# Mutating a nanobody against a BACON domain-containing protein

A glutamate on a β-strand was the most distinctive residue of this site on the target, a BACON domain-containing protein from Bacteroidota. The starting nanobody gathered its CDR2 loop around that carboxylate. All structures and binding effects described here came from computation rather than experiment.

Target sequence: MIKRIKKNKLNMTVFLFILSLFASCGPSDNFGYPSKIVFGREGGTRICSGTSSCYVVEITNYNGDGKTSQALTLDSLEVTYDWLTIKSKRPNRMQLEMTAAPNHTGKRRTLYVHGMVNNDAAEIKVVQY

Starting nanobody: QVQLQESGGGLVQAGGSLRLSCAASGSISSIGIMTWYRQAPGKQREWVATMTSLGILNYASSVEGRFTLSRDNAKNTVYLQMNSLKPEDTAVYYCNLFRGGTNYWGQGTQVTVSS

Numbering ran sequentially along each chain, without an antibody scheme. Binder T52, S53 and L54 hydrogen-bonded to the glutamate, target E58, while CDR3 met target E123. Each step mutated the running best and was compared with it.

## Step 1: F98S

F98S, in CDR3, was predicted to bind more weakly. The phenylalanine had packed against target E123, and the serine variant could not be placed with confidence. Serine probably offered too little surface to replace the ring.

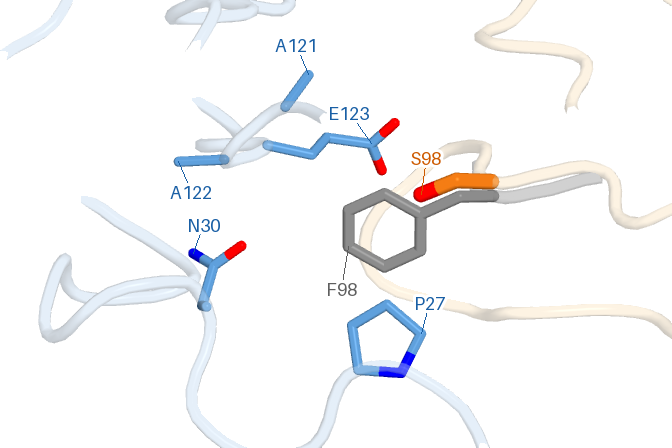
F98S near target A121 and E123, with the old side chain gray, the new one orange and target residues blue. Dashes in these pictures mark polar contacts in a single prediction; a bond that most other predictions lack is treated as absent in the text.

## Step 2: T52N

With T52N, in CDR2, predicted binding weakened. Threonine had hydrogen-bonded to target E58 and rested against target M116. Asparagine can also donate hydrogen bonds, but its geometry may not have suited this spot, and no reliable pose emerged.

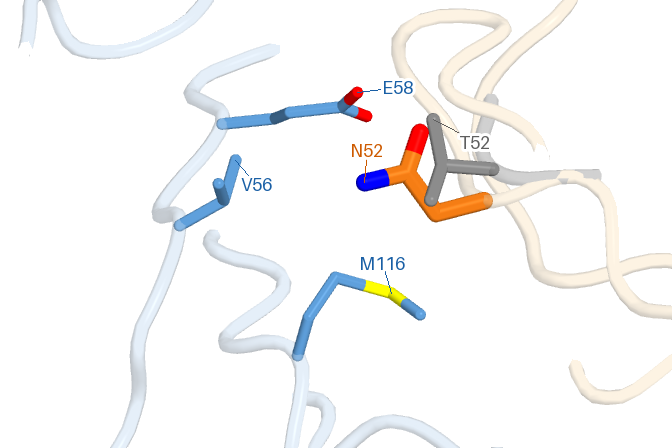
T52N laid onto the earlier design's pose, beside target V56, E58 and M116.

## Step 3: G55L/F98W

G55L/F98W was also expected to bind more weakly. Binder G55, in CDR2, had lacked a steady contact, whereas F98 had lain against target E123. Both mutations added bulk, but the pose was uncertain and neither could be singled out. The starting design remained the running best.

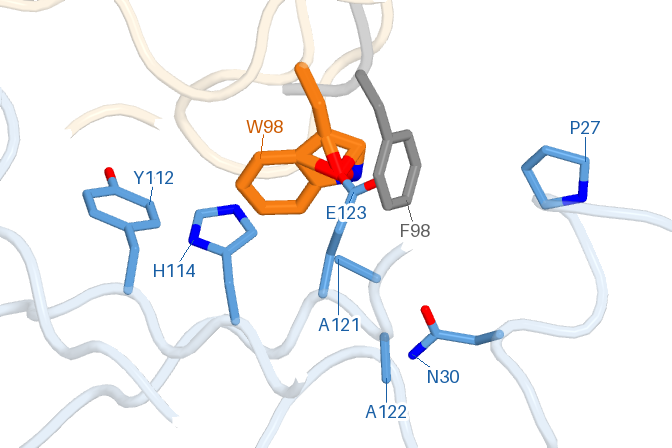
F98W near target Y112, H114, A121 and E123.

## Step 4: S53I

S53I was predicted to bind far more tightly and became the running best. This CDR2 serine had hydrogen-bonded to target E58 through both side chain and backbone. Isoleucine packed on target T60 and G64 instead. Covering the threonine methyl and the exposed glycine backbone with a nonpolar group was apparently worth more than the serine hydroxyl.

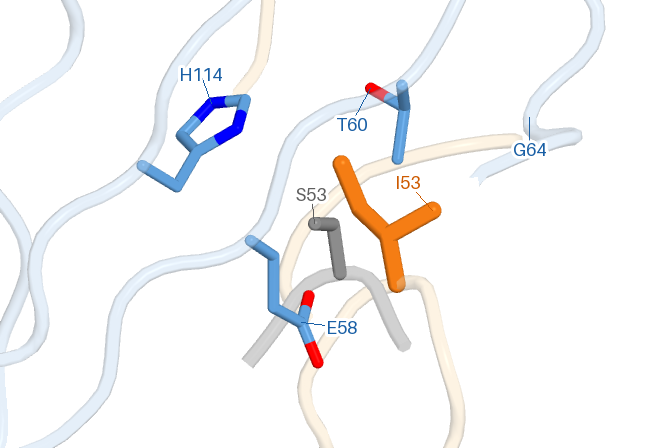
S53I among target E58, T60, G64 and H114.

## Step 5: G100L

G100L, in CDR3, tightened predicted binding and was carried forward. Glycine had offered a backbone hydrogen bond to target E123. Leucine kept it and added packing on target Y62 and Y112, whose aromatic rings suit a hydrocarbon partner. This plausibly outweighed the packing that binder R99 lost on Y62 as the pose shifted.

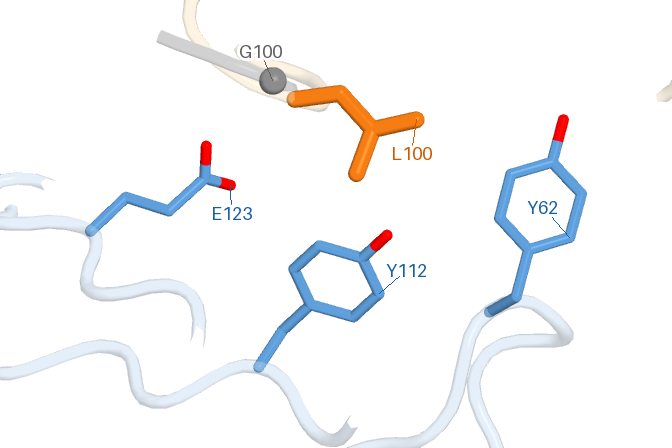
G100L with target Y62, Y112 and E123.

## Step 6: R99Y

The CDR3 mutation R99Y gave a design predicted to bind more weakly. Arginine and tyrosine alike only grazed target Y62. As the pose moved, binder S29 gained packing and a hydrogen bond with Y62, and binder F98 reached target A121, while binder I31 left target N63. These mixed changes did not explain the decline.

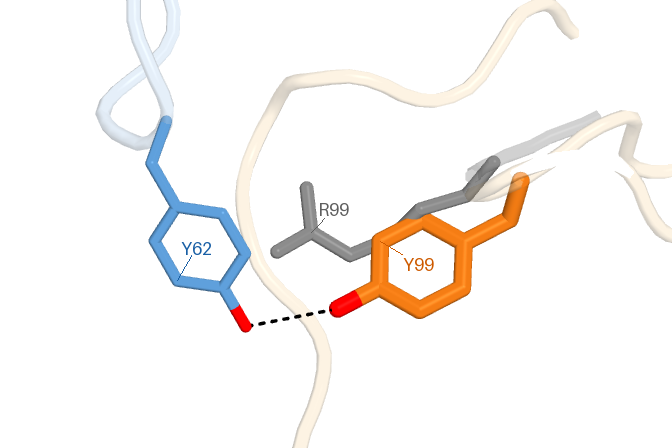
R99Y beside target Y62.

## Step 7: L54I

L54I left predicted binding about the same and was not kept. Despite a shift in pose, isoleucine reproduced this CDR2 leucine's backbone hydrogen bond to target E58 and its packing on target E58, T60, G66, K67 and T68. The patch seemed to accept either branching pattern at this size.

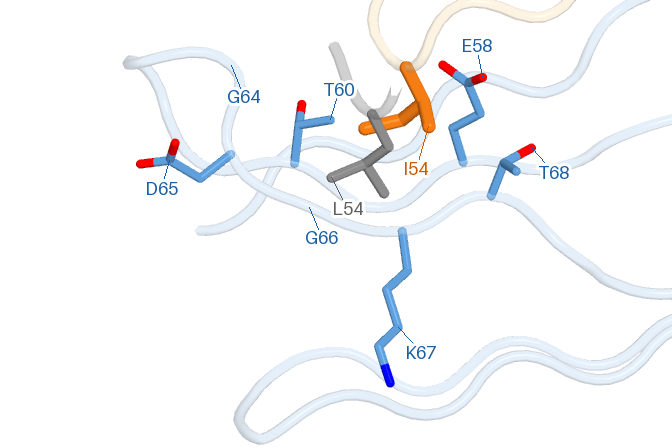
L54I against target E58, T60, G66, K67 and T68.

## Step 8: I31P

I31P, in CDR1, made little difference to predicted binding and was set aside. Isoleucine had packed on target N63, whereas proline only brushed target N63 and G64. In the adjusted pose, binder S30 took up packing on N63, perhaps compensating.

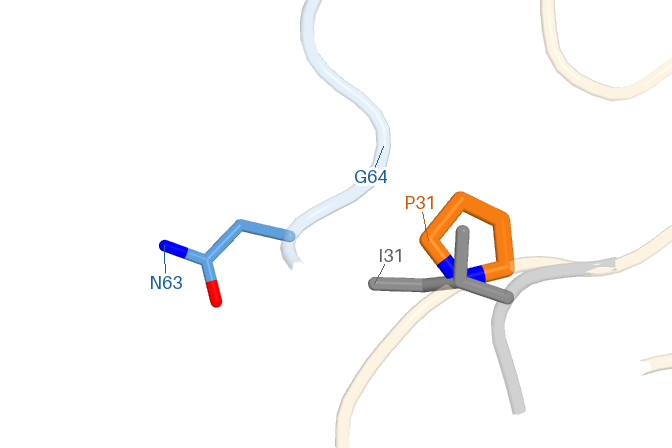
I31P near target N63 and G64, with the old binder laid onto the new pose.

## Step 9: T52R/L100K

T52R/L100K was predicted to bind far more weakly. It removed the threonine that bonded to target E58 and the leucine that lay against target Y62 and Y112, and the resulting pose was unreliable. Positive charges might seem natural partners for target E58 and E123, but these long side chains may have fitted poorly. Their separate effects were unknown.

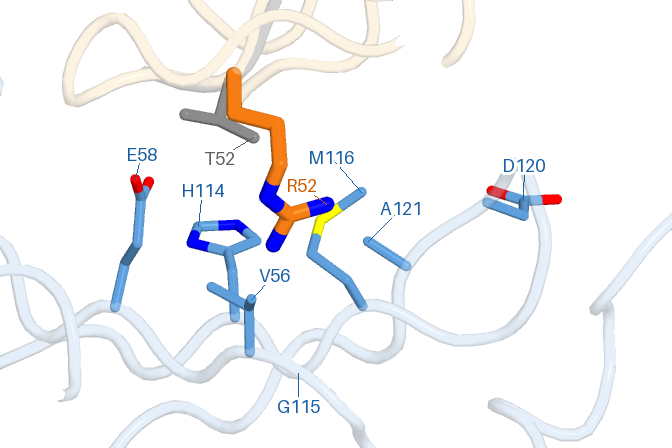
T52R laid onto the earlier design's pose, near target V56, E58, H114 and M116.

## Step 10: T52G

Predicted binding was weaker with T52G. The hydrogen bond to target E58 disappeared, the pose shifted, and packing on target E58 and M116 dwindled to a light touch. Removing the side chain probably cost both its polar and nonpolar contributions.

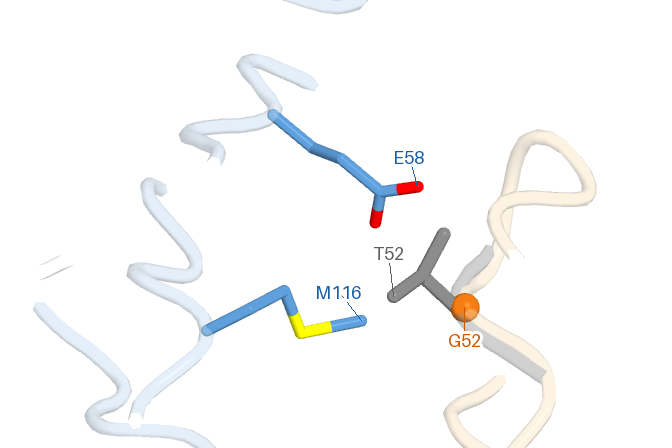
T52G beside target E58 and M116, with the old binder laid onto the new pose.

## Step 11: T52V

T52V was expected to bind far more weakly. Valine is nearly threonine's shape, with a methyl in place of the hydroxyl. It still packed on target E58 and M116 but could not hydrogen-bond to the carboxylate. The pose also moved, and binder I31 lost target N63. The comparison pointed to the hydroxyl as the valuable group.

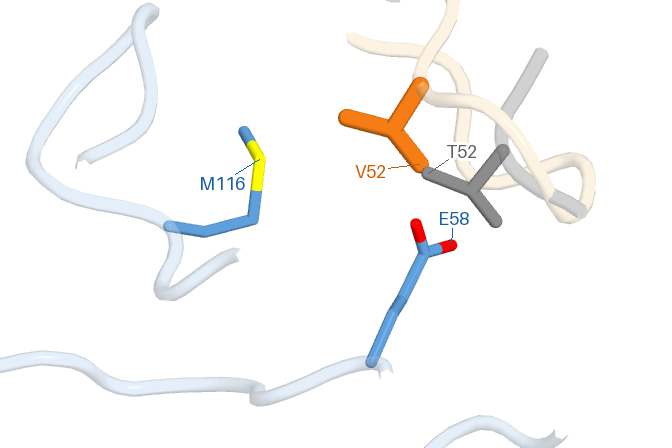
T52V beside target E58 and M116.

## Step 12: T52N/L100R

For T52N/L100R, the prediction was far weaker binding. No trustworthy pose showed what replaced the threonine's bond to target E58 or the leucine's packing on the target tyrosines. T52N alone had been unfavorable in the starting design, so the loss could not simply be assigned to arginine.

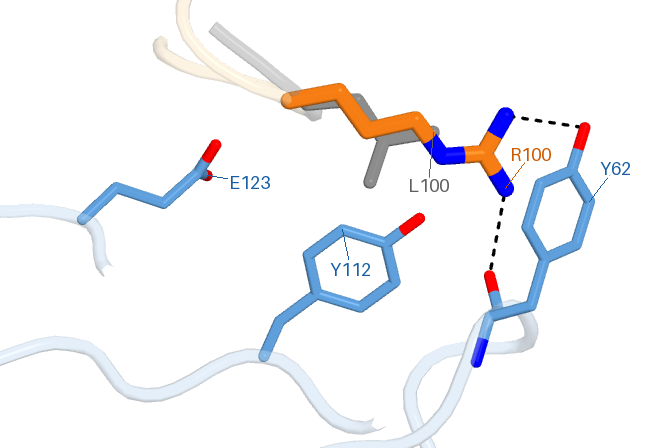
L100R with target Y62, Y112 and E123.

## Step 13: T52I

The T52I variant was predicted to bind far more weakly. Like valine, isoleucine shifted the pose and retained packing on target E58 and M116 without the hydrogen bond. Both may have cost more than glycine because they pressed hydrocarbon against a carboxylate, whereas glycine could leave room for water.

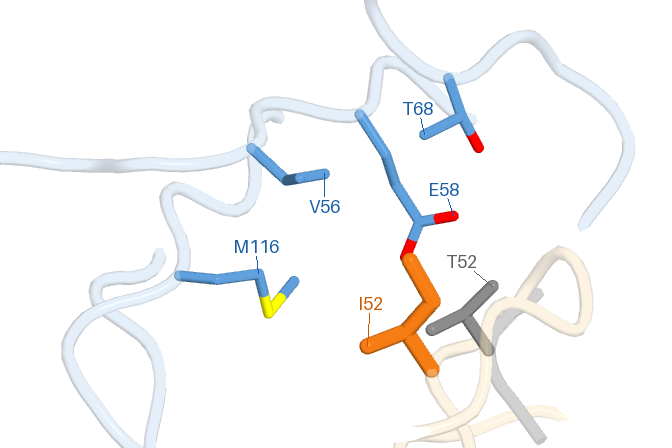
T52I among target V56, E58, T68 and M116.

## Step 14: L54V/G101D

L54V/G101D sharply weakened predicted binding. In a shifted pose, the shorter valine still packed on target E58 and G66, but lost target T60, K67 and T68 and the backbone bond to E58. In CDR3, aspartate preserved glycine's backbone bond to target E123 while bringing a like charge near it. Lost contacts, repulsion or both could have been responsible.

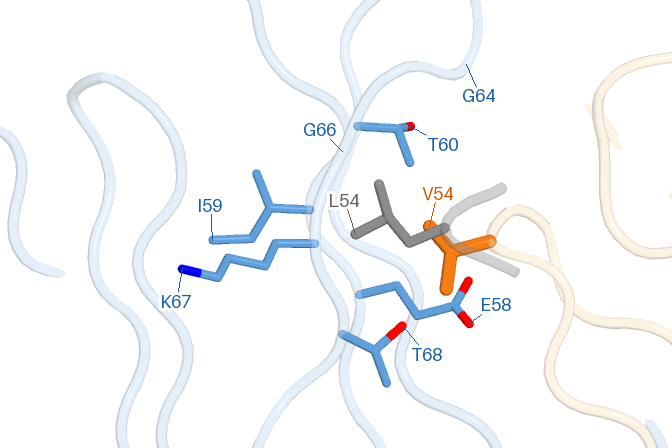
L54V near target E58, T60, G66, K67 and T68.

## Step 15: L54W

L54W was predicted to bind far more weakly. Leucine had fitted across target E58, T60 and G66 to T68, while tryptophan gave no dependable pose. Since isoleucine had been tolerated, the likely problem was the size of the rigid indole.

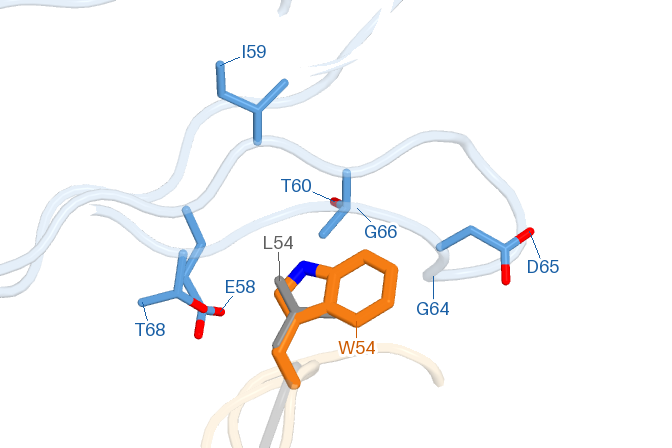
L54W laid onto the earlier design's pose, near target E58, T60, G66 and T68.

## Step 16: S30I/N58F

S30I/N58F was predicted to bind more tightly and became the running best. Binder position 30, in CDR1, had no steady contact before or after. In CDR2, binder N58 had by then only skimmed target Y55, whereas phenylalanine packed on it as the pose shifted. Pairing aromatic rings offered a plausible explanation, although neither mutation was tested alone.

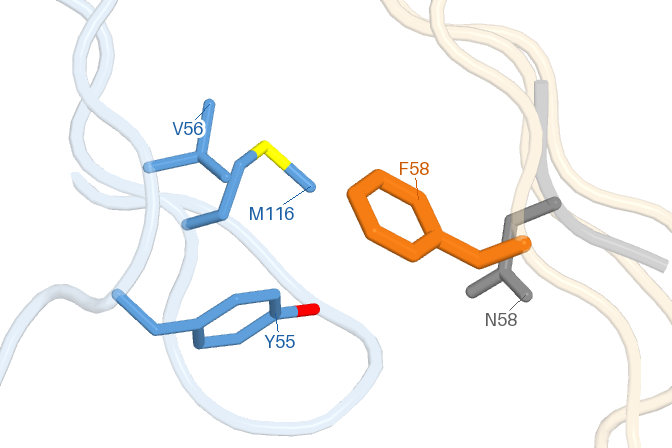
Binder N58F with target Y55, V56 and M116.

## Step 17: N103H

With N103H, in CDR3, predicted binding was essentially unchanged, and the mutation was not kept. Asparagine had made no lasting contact, and histidine only grazed target D120, probably too lightly to matter.

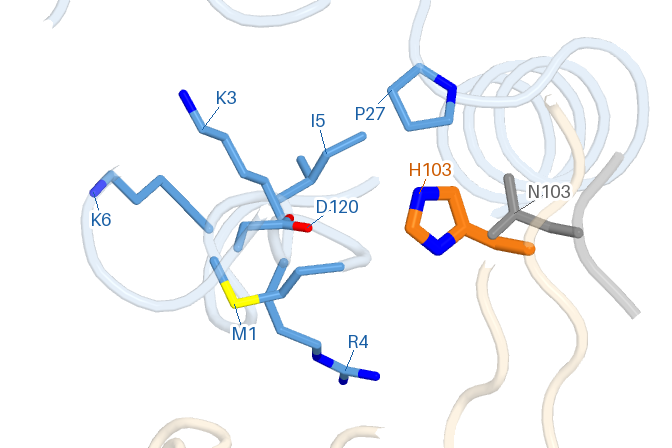
N103H near target D120.

## The overall best design

The best design came from step 16 and carried S30I/S53I/N58F/G100L. It was predicted to bind far more tightly than the start, with a confidently modelled interface.

Final nanobody: QVQLQESGGGLVQAGGSLRLSCAASGSISIIGIMTWYRQAPGKQREWVATMTILGILFYASSVEGRFTLSRDNAKNTVYLQMNSLKPEDTAVYYCNLFRLGTNYWGQGTQVTVSS

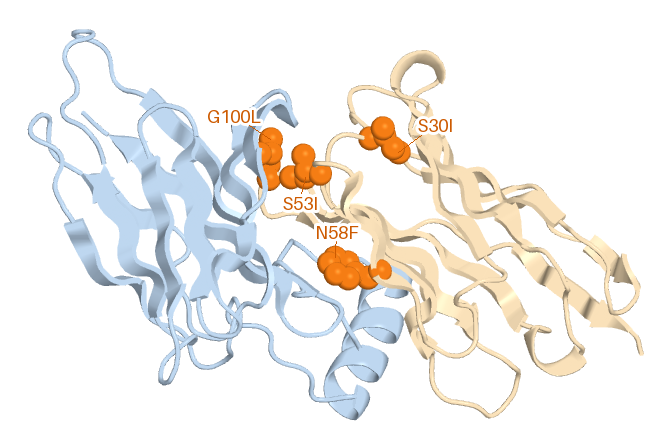
The whole final complex, with the target pale blue, the binder pale orange and side chains that differ from the start as orange spheres.

## What the target wanted from a binder

The predictions favored hydrogen bonds to the two target glutamates, surrounded by well-fitted nonpolar side chains. At target E58, that meant threonine at binder position 52, whose small hydroxyl-bearing side chain no tested replacement matched. Isoleucine suited binder position 53, which in the final model covered target T60, G64 and H114 and also bonded to E58 through its backbone. Position 54 took leucine or isoleucine.

At target E123, the favored arrangement combined packing from binder F98 with backbone bonds from binder L100 and G101, the leucine also reaching target Y62 and Y112. Phenylalanine at binder position 58, against target Y55, was supported only together with S30I.

The predictions argued against replacing binder T52, especially with valine or isoleucine, and against tryptophan at 54, serine at 98 and tyrosine at 99. Positive charges at 52 or 100, valine at 54, leucine at 55, tryptophan at 98 and aspartate at 101 also warranted caution, though they appeared only in unfavorable pairs.